# Fitting a nanobody to the acidic and aromatic loops of a cold-shock domain

A binder at this site has to cover exposed aromatic rings while compensating nearby carboxylates and backbone groups for the water it displaces. The target is a protein containing a cold-shock domain (CSD), and the binder is a 119-residue nanobody, with both chains numbered sequentially.

Target: MSKYRIEVKKLKGVIKKWLYDHGFGFIKTKKNKKDVFCHSRDVRNCYDLDKGDVVEFEIEETEKGPKAVNVKIVYN

Starting nanobody: QVQLVESGGGLVQAGGTLKLSCAASGSSFNILMMAWYRQAPGKQRELVASIISSGHTGYADSVKGRFTISKDNAENTLYLRMNSLKPEDTAVYYCKARVEVGGGTVDYWGQGTQVTVSS

Structure prediction before any mutation:
Amino acid sequence: MSKYRIEVKKLKGVIKKWLYDHGFGFIKTKKNKKDVFCHSRDVRNCYDLDKGDVVEFEIEETEKGPKAVNVKIVYN
Amino acid sequence: QVQLVESGGGLVQAGGTLKLSCAASGSSFNILMMAWYRQAPGKQRELVASIISSGHTGYADSVKGRFTISKDNAENTLYLRMNSLKPEDTAVYYCKARVEVGGGTVDYWGQGTQVTVSS
């Protein structure tokens, strides 16, 4: 058997709101009707995020709804 | 207005330790996040470590496990403890603060402090 692979769909969105005191925010994307929750612990490596930043991320479905994981800032 | 002053840089042998400080001062302000950036000769400035007002931290892969960012909220001072230093860590290290101003944000930068790691 070849090494197991999961093909995870990468999405782009814009930070709609970032709550520095709480360590989370919301990403607006054209793919989802609702904003996607993003906790700071799911931002990959190091982050310098603010409202309006473009991010690339993957969606993980949870009991509370979808959340963004492996979040990275897109500087272009 | 916020002023950021870095200190603690210098020359150190590979494997050594340094602790950088960044003192934030000025009129009434609310700091949302602080970060350390670095710029080596001929390279672009890169994000090294960050901390947001909630206390959550992040690190670049190249420094994870060796560097520790922390903040003294009473003193409004940001620290970067750098252990197991390598020649590749040689750079000017810059402090950044994002401050809440009215309905938006403003970024402030320090002047930088030189870190040189000899082999």

The structures and binding effects described here come from computation rather than experiment.

The nanobody starts across two stretches of the target, one around Tyr20, Asp21 and His22, the other from Cys46 to Asp50. Its CDR1 lies on Tyr20, CDR2 spans both stretches, and CDR3 faces the carboxylates of Asp48 and Asp50. From the framework, Tyr37 hydrogen bonds to the target's Asp48, with Leu47 resting alongside. At each step, a script makes several replacements in the running best, initially the starting nanobody.

## CDR1 and CDR2 along the target's loops

Step 1 combines L32T and Y59T. The binder's Leu32 rests against the target's Tyr20, while Tyr59 makes a main-chain hydrogen bond with the target's Cys46. Predicted binding is weaker, and no reliable pose emerges. Threonine may cover the tyrosine ring less well than leucine, though either replacement could be responsible.

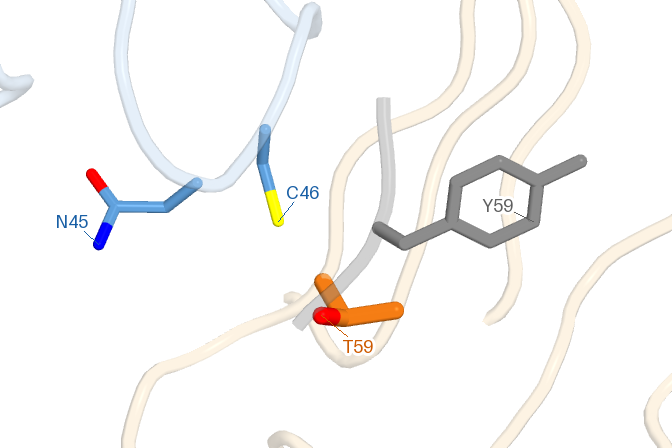
Y59T beside the target's Asn45 and Cys46, with the old side chain gray, the new one orange and target residues blue. Here and below, any dashes link polar atoms that lie close in one sampled model; the text goes by what most predictions agree on, which may be fewer bonds.

Step 2 makes L32F, S50G and S54D. Besides Leu32 on Tyr20, this involves Ser50, which hydrogen bonds to the target's Tyr47 backbone, and Ser54, which bonds to its Tyr20 backbone and touches Asp21 and His22. The set is expected to reduce affinity greatly. The binding mode is uncertain, but Gly50 has no hydroxyl to offer, and Asp54 would put negative charge near the target's Asp21.

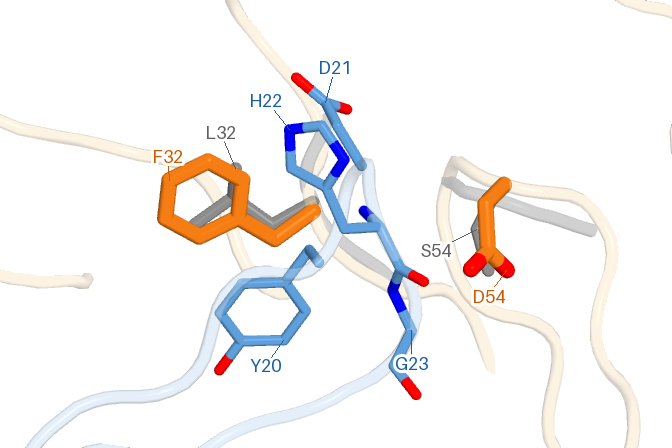
S54D and L32F, overlaid on the earlier pose, near the target's Tyr20, Asp21 and His22.

In step 3, I52L alters a residue lying against the target's Tyr20 and Tyr47, and H56F one that touches its Ser40. The pair is predicted to boost binding and becomes the running best. Leu52 keeps both tyrosines, Phe56 settles against the target's Gly23 and His39, and the binder's Arg98 now also leans on Tyr20. Together, the new side chains probably fit this ring-lined surface more closely.

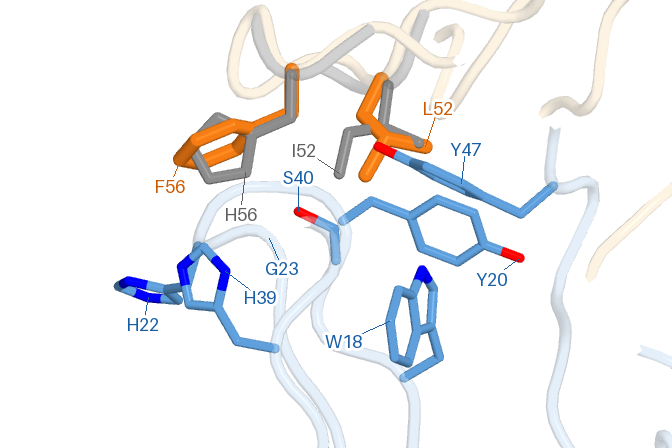
H56F and I52L among the target's Tyr20, Gly23, His39, Ser40 and Tyr47.

Step 4 brings L32I, Y59R and K96R, affecting the contact with the target's Tyr20, the residue bonded to its Cys46, and a salt bridge to its Asp48. Predicted binding is much weaker, with no dependable pose. Two of these replacements look conservative, so shape may matter here as much as hydrophobicity or charge.

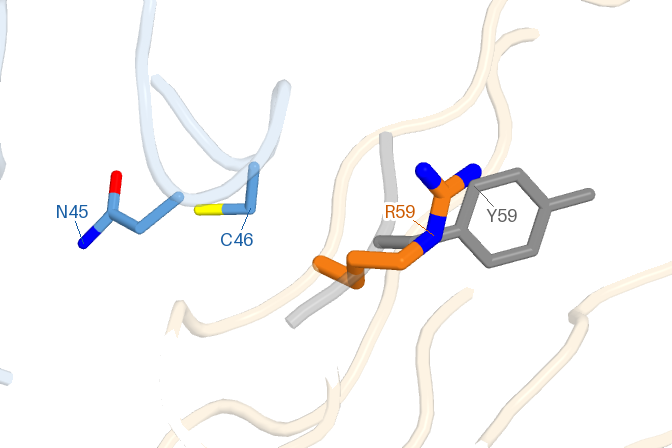
Y59R next to the target's Asn45 and Cys46.

Step 5 pairs S54G with Y59S. Ser54 bonds to the target's Tyr20 backbone and touches Asp21 and His22, while Tyr59 bonds to its Cys46 backbone. This is expected to enhance affinity substantially, and both replacements are carried forward. The main-chain bonds survive at both positions, and Phe56 gains contact with the target's His22. Smaller residues may let CDR2 settle more comfortably, although their separate contributions are unknown.

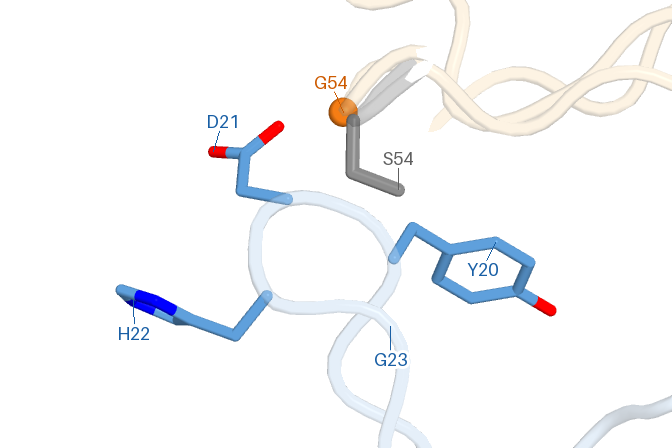
S54G against the target's loop from Tyr20 to Gly23.

## Polar contacts of CDR2 and CDR3

Step 6 applies S50M, S53N and K96Y. The serines hydrogen bond to the target's Tyr47 backbone and Asp21, respectively, and the lysine pairs with its Asp48. Predicted binding is far weaker, and the nanobody cannot be placed with confidence. Methionine cannot reproduce the hydroxyl's bond, nor tyrosine the salt bridge, so target groups may be left without partners.

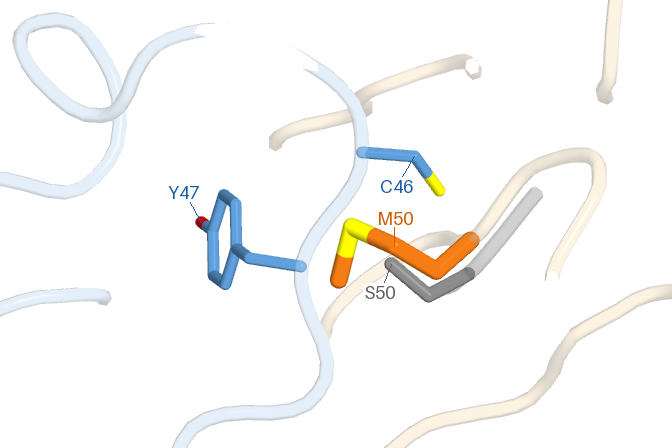
S50M beside the target's Cys46 and Tyr47.

Step 7 consists of G54D, R98V and T105L. Gly54 holds the target's Tyr20 backbone, and Thr105 bonds to its Asp50. Arg98 forms salt bridges with the target's Asp48 and Asp50 and hydrogen bonds to Tyr20 and the Leu49 backbone. The combination is predicted to diminish binding severely. No clear pose remains, plausibly because hydrocarbon now faces the acidic patch and another carboxylate approaches Asp21.

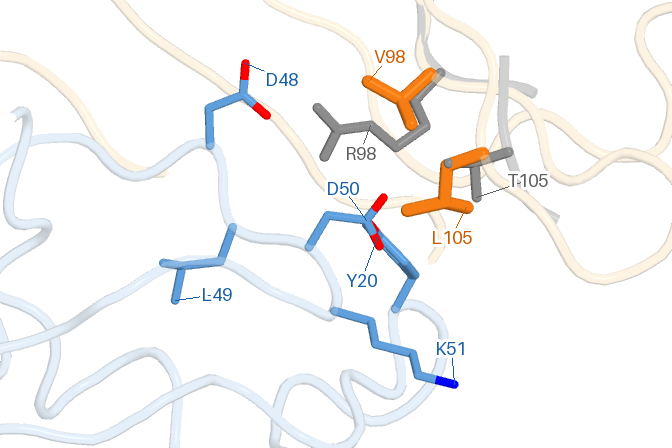
R98V and T105L, overlaid on the earlier pose, facing the target's Tyr20, Asp48, Leu49 and Asp50.

## Around the target's aromatic rings

In step 8, L32P replaces the leucine on the target's Tyr20, and F56S the ring against its His22, Gly23 and His39. Affinity is expected to fall sharply. The model gives no trustworthy arrangement; serine would leave much of that surface uncovered, and proline could distort CDR1.

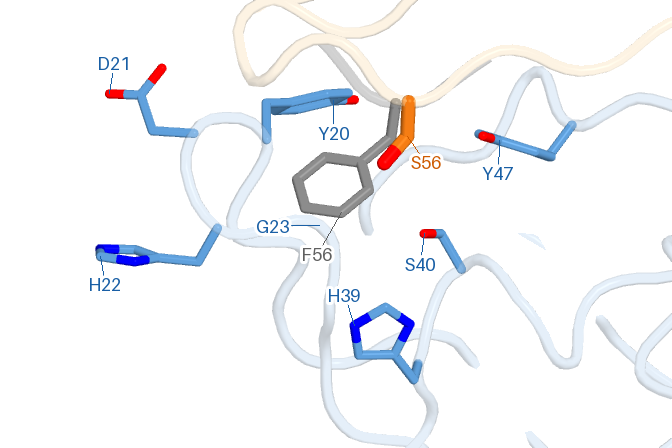
F56S near the target's His22, Gly23, His39 and Tyr47.

Step 9 introduces M33L and L52T. Met33 touches the target's Tyr20 and Asp48, and Leu52 its Trp18, Tyr20 and Tyr47. Predicted binding is weaker. Leu33 keeps both neighbours, whereas Thr52 adds a bond to the Tyr20 backbone but loses Trp18 and Tyr47. Phe56 also leaves His39, and Arg98 no longer leans on Tyr20. The new hydrogen bond seems poor compensation for the lost packing.

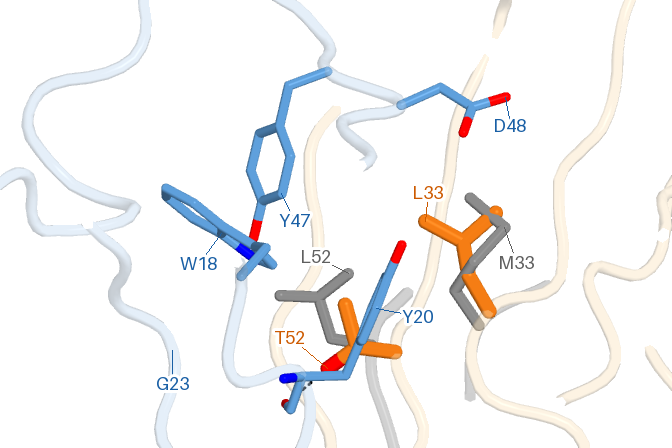
L52T and M33L with the target's Trp18, Tyr20, Tyr47 and Asp48.

Step 10 changes the same two residues, through M33S and L52M, and adds G54H at the glycine bonded to the target's Tyr20. These are expected to reduce affinity markedly. Ser33 loses Asp48, Met52 loses Trp18, and Arg98 trades its bond to Tyr20 for one to the Asp48 backbone. His54 does reach the target's Asp21, His22 and Gly23, but that apparently cannot offset a looser fit around Tyr20.

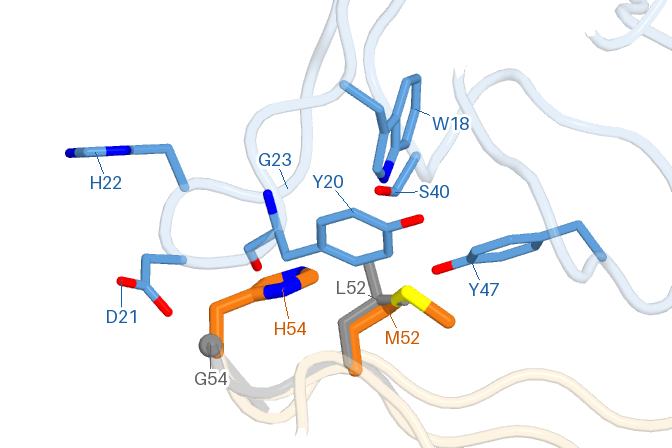
L52M and G54H near the target's Trp18, Tyr20, Asp21, His22 and Tyr47.

Step 11 takes L32E, S50W and S53I together, altering the contact with the target's Tyr20 and the hydrogen bonds to its Tyr47 backbone and Asp21. Predicted binding is much weaker, and the pose is unresolved. Glutamate brings negative charge toward an acidic surface, tryptophan probably crowds the serine's space, and isoleucine's side chain cannot bond to Asp21.

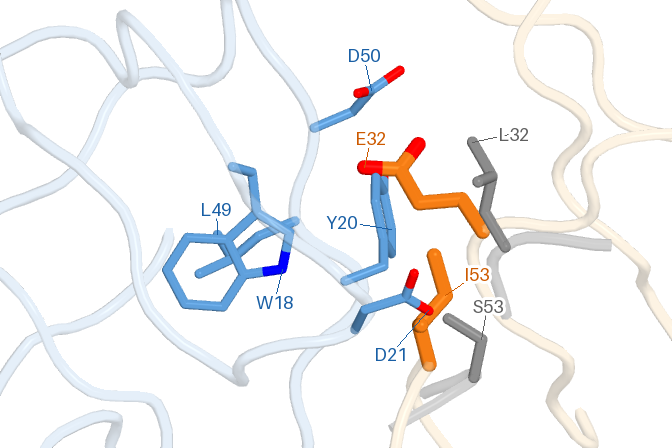
S53I and L32E, overlaid on the earlier pose, near the target's Tyr20, Asp21 and Asp50.

## CDR2 and the Asn45 to Asp48 backbone

Step 12 couples S53P, at the serine bonded to the target's Asp21, with G58S, at a glycine that only grazes its Cys46 and Tyr47. The pair is predicted to diminish binding. Ser58 lies against both residues and bonds to the Tyr47 backbone, but Pro53 exchanges the Asp21 bond for contact with Tyr20. Gly54 loses its main-chain bond and Phe56 loses His39, suggesting that the CDR2 turn has shifted.

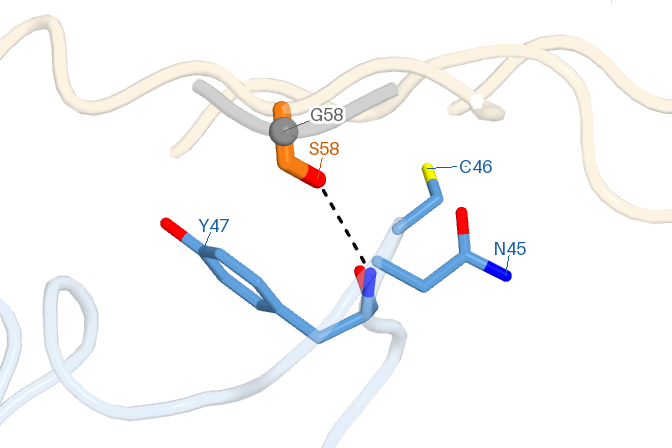
G58S alongside the target's Asn45, Cys46 and Tyr47.

Step 13 makes M33L, S50D and T105N. Met33 touches the target's Tyr20 and Asp48, Ser50 bonds to its Tyr47 backbone, and Thr105 to its Asp50. Predicted binding is stronger, making this the running best. Leu33 and Asn105 preserve the old contacts. The binder's new Asp50 lies against Cys46 and Tyr47 and bonds to the backbone of both Tyr47 and Asp48. Ser53 gains a bond to the target's Asp21 backbone, Ser59 gains one to Asn45, and Phe56 reaches Tyr47. A carboxylate can accept bonds from successive backbone NH groups, which may explain how it suits an otherwise acidic site.

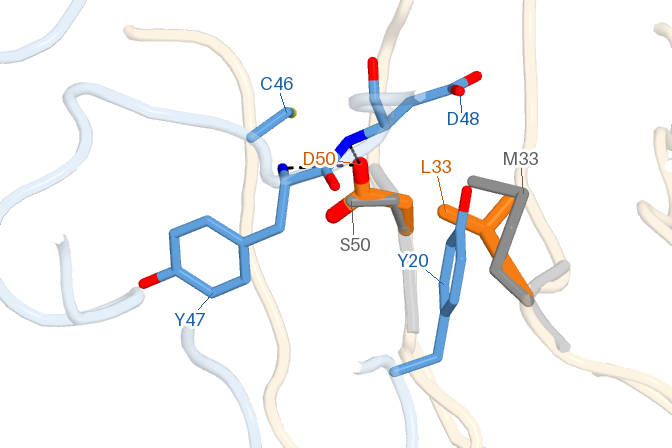
S50D and M33L with the target's Tyr20, Cys46, Tyr47 and Asp48.

In step 14, D50S reverts that aspartate on the target's Tyr47 and Asp48 backbone, and K96R alters the lysine paired with Asp48. This is expected to reduce affinity considerably. Ser50 keeps only the Tyr47 bond. Arg96 retains the salt bridge, but Arg98 swaps its own bridge to Asp48 for a backbone bond, while Phe56 loses Tyr47 and Ser59 loses Asn45. Looser backbone recognition and crowding between the arginines could both contribute.

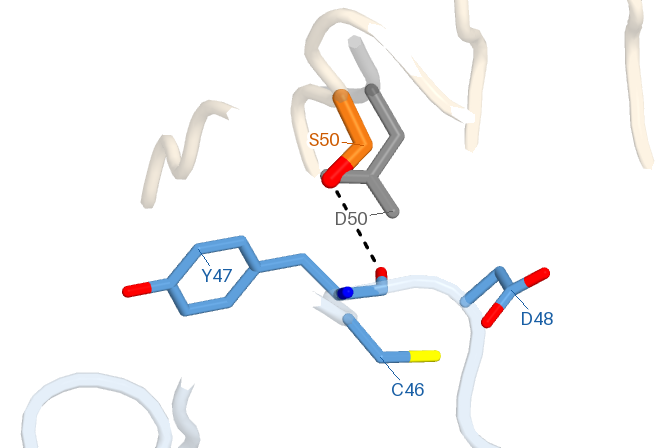
D50S beside the target's Cys46, Tyr47 and Asp48.

Step 15 combines D50V, G58S and R98F. The aspartate holds the target's Tyr47 and Asp48 backbone, the glycine skims Asn45 to Tyr47, and the arginine links Tyr20 to the acidic patch. Predicted binding drops steeply, with no convincing pose. Stripping both polar side chains probably leaves too many target groups unsatisfied.

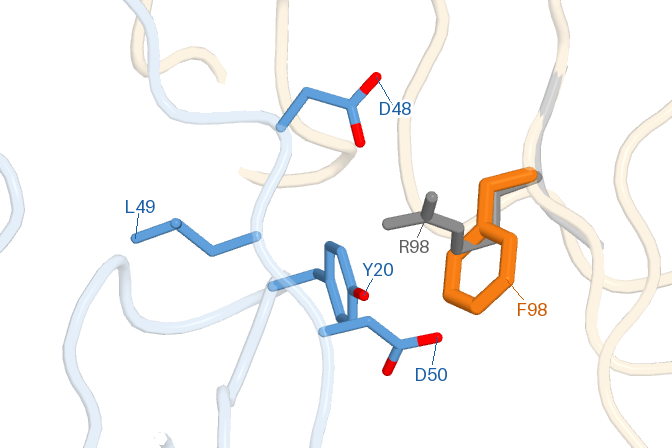
R98F, overlaid on the earlier pose, facing the target's Tyr20, Asp48, Leu49 and Asp50.

## The Phe56 patch and the acidic edge

Step 16 brings F56S, G58Y and K96Q. Phe56 covers the target's His22, Gly23 and Tyr47, Gly58 sits lightly by Asn45 to Tyr47, and Lys96 pairs with Asp48. The set is predicted to diminish binding greatly. Without a credible pose, lost ring packing, added bulk and lost charge all remain possible causes.

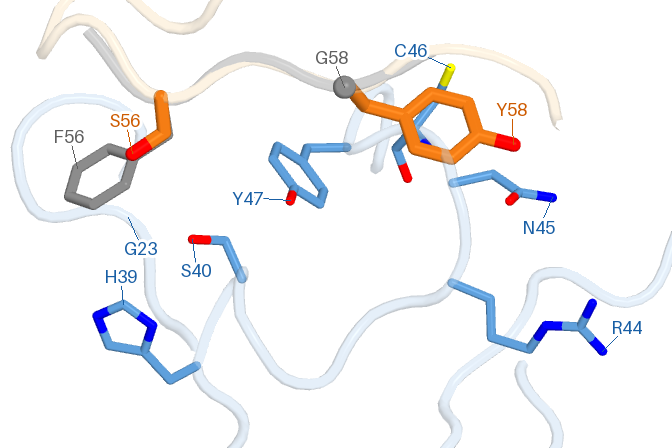
F56S and G58Y, overlaid on the earlier pose, near the target's Gly23, His39, Asn45, Cys46 and Tyr47.

Step 17 applies F56L to the same ring, T57S to a residue just brushing the target's Tyr47, and N105S to a partner of its Asp50. Predicted binding is far weaker. Leu56 retains only Tyr47, Ser57 stays marginal, and Ser105 finds no lasting partner. Bonds from Ser53, Gly54 and Arg98 to the target's backbone disappear, although the binder's Asp61 gains a salt bridge with the target's Lys72. The shorter side chains appear to let the nanobody shift.

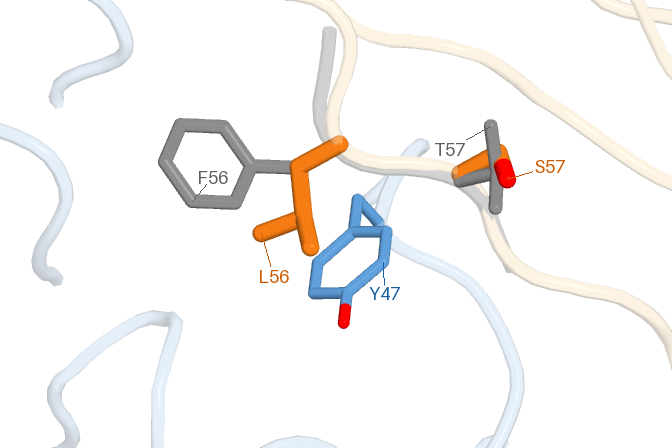
F56L and T57S near the target's Tyr47, with the old binder overlaid on the new pose.

In step 18, D50T replaces the aspartate on the target's Tyr47 and Asp48 backbone, and R98K the arginine spanning Tyr20 and the acidic patch. The pair is expected to reduce affinity. Lys98 keeps both salt bridges but loses the hydrogen bonds to Tyr20 and Leu49. Thr50 bonds only to Tyr47, and again Phe56 loses Tyr47 and Ser59 loses Asn45. Charge alone seems insufficient without the surrounding hydrogen bonds.

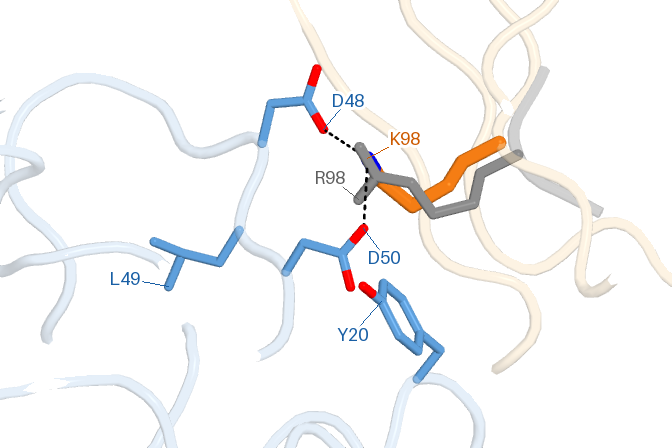
R98K with the target's Tyr20, Asp48, Leu49 and Asp50.

Step 19 makes L32Y, L33V and G58S. Both leucines rest on the target's Tyr20, Leu33 also meets Asp48, and the glycine skims Asn45 to Tyr47. Predicted binding is much weaker, and no pose is well defined. Enlarging one leucine while shortening the other may spoil the fit around Tyr20.

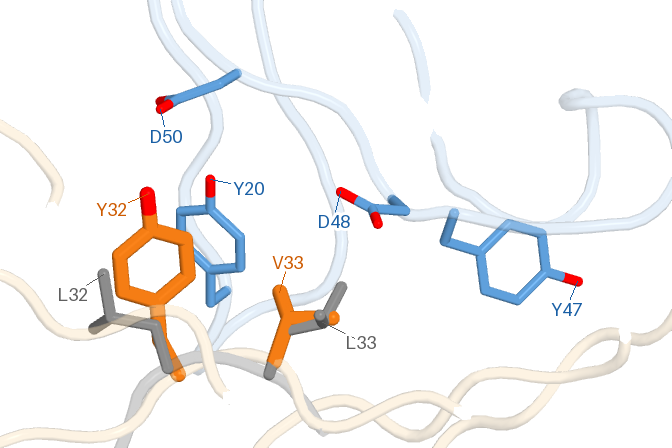
L33V and L32Y, overlaid on the earlier pose, near the target's Tyr20, Tyr47, Asp48 and Asp50.

## The interface as a whole

The best design comes from step 13 and carries M33L, S50D, I52L, S54G, H56F, Y59S and T105N. Its predicted binding is far stronger than the start's, and its interface is modelled with confidence.

Final nanobody: QVQLVESGGGLVQAGGTLKLSCAASGSSFNILLMAWYRQAPGKQRELVADILSGGFTGSADSVKGRFTISKDNAENTLYLRMNSLKPEDTAVYYCKARVEVGGGNVDYWGQGTQVTVSS

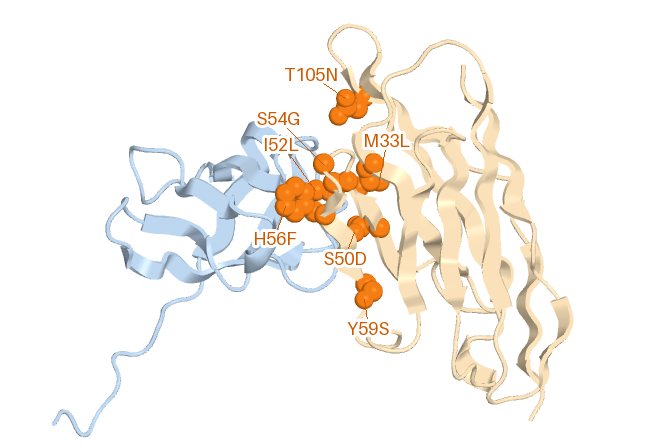
The final complex, with the target pale blue, the binder pale orange and side chains that differ from the start as orange spheres.

Because replacements always come in groups, these preferences are inferences. Around the target's Tyr20, the predictions favor leucines at binder positions 32, 33 and 52, with Phe56 covering the target's His22, Gly23 and Tyr47. Small residues suit the rest of CDR2: Ser53 bonds to Asp21, Gly54 and Ser59 pair with the target's main chain, and position 58 fares best as glycine. Binder position 50 needs a compact hydrogen-bonding side chain for the Tyr47 and Asp48 backbone, preferably aspartate.

For the target's Asp48 and Asp50, the predictions favor Lys96 and Arg98, supported by Tyr37 and Asn105, while the framework's Asp61 pairs with the target's Arg44. They argue against replacing Leu32, shrinking Phe56, putting aspartate at 54 or hydrophobic residues at 50 and 98, and treating lysine and arginine as interchangeable.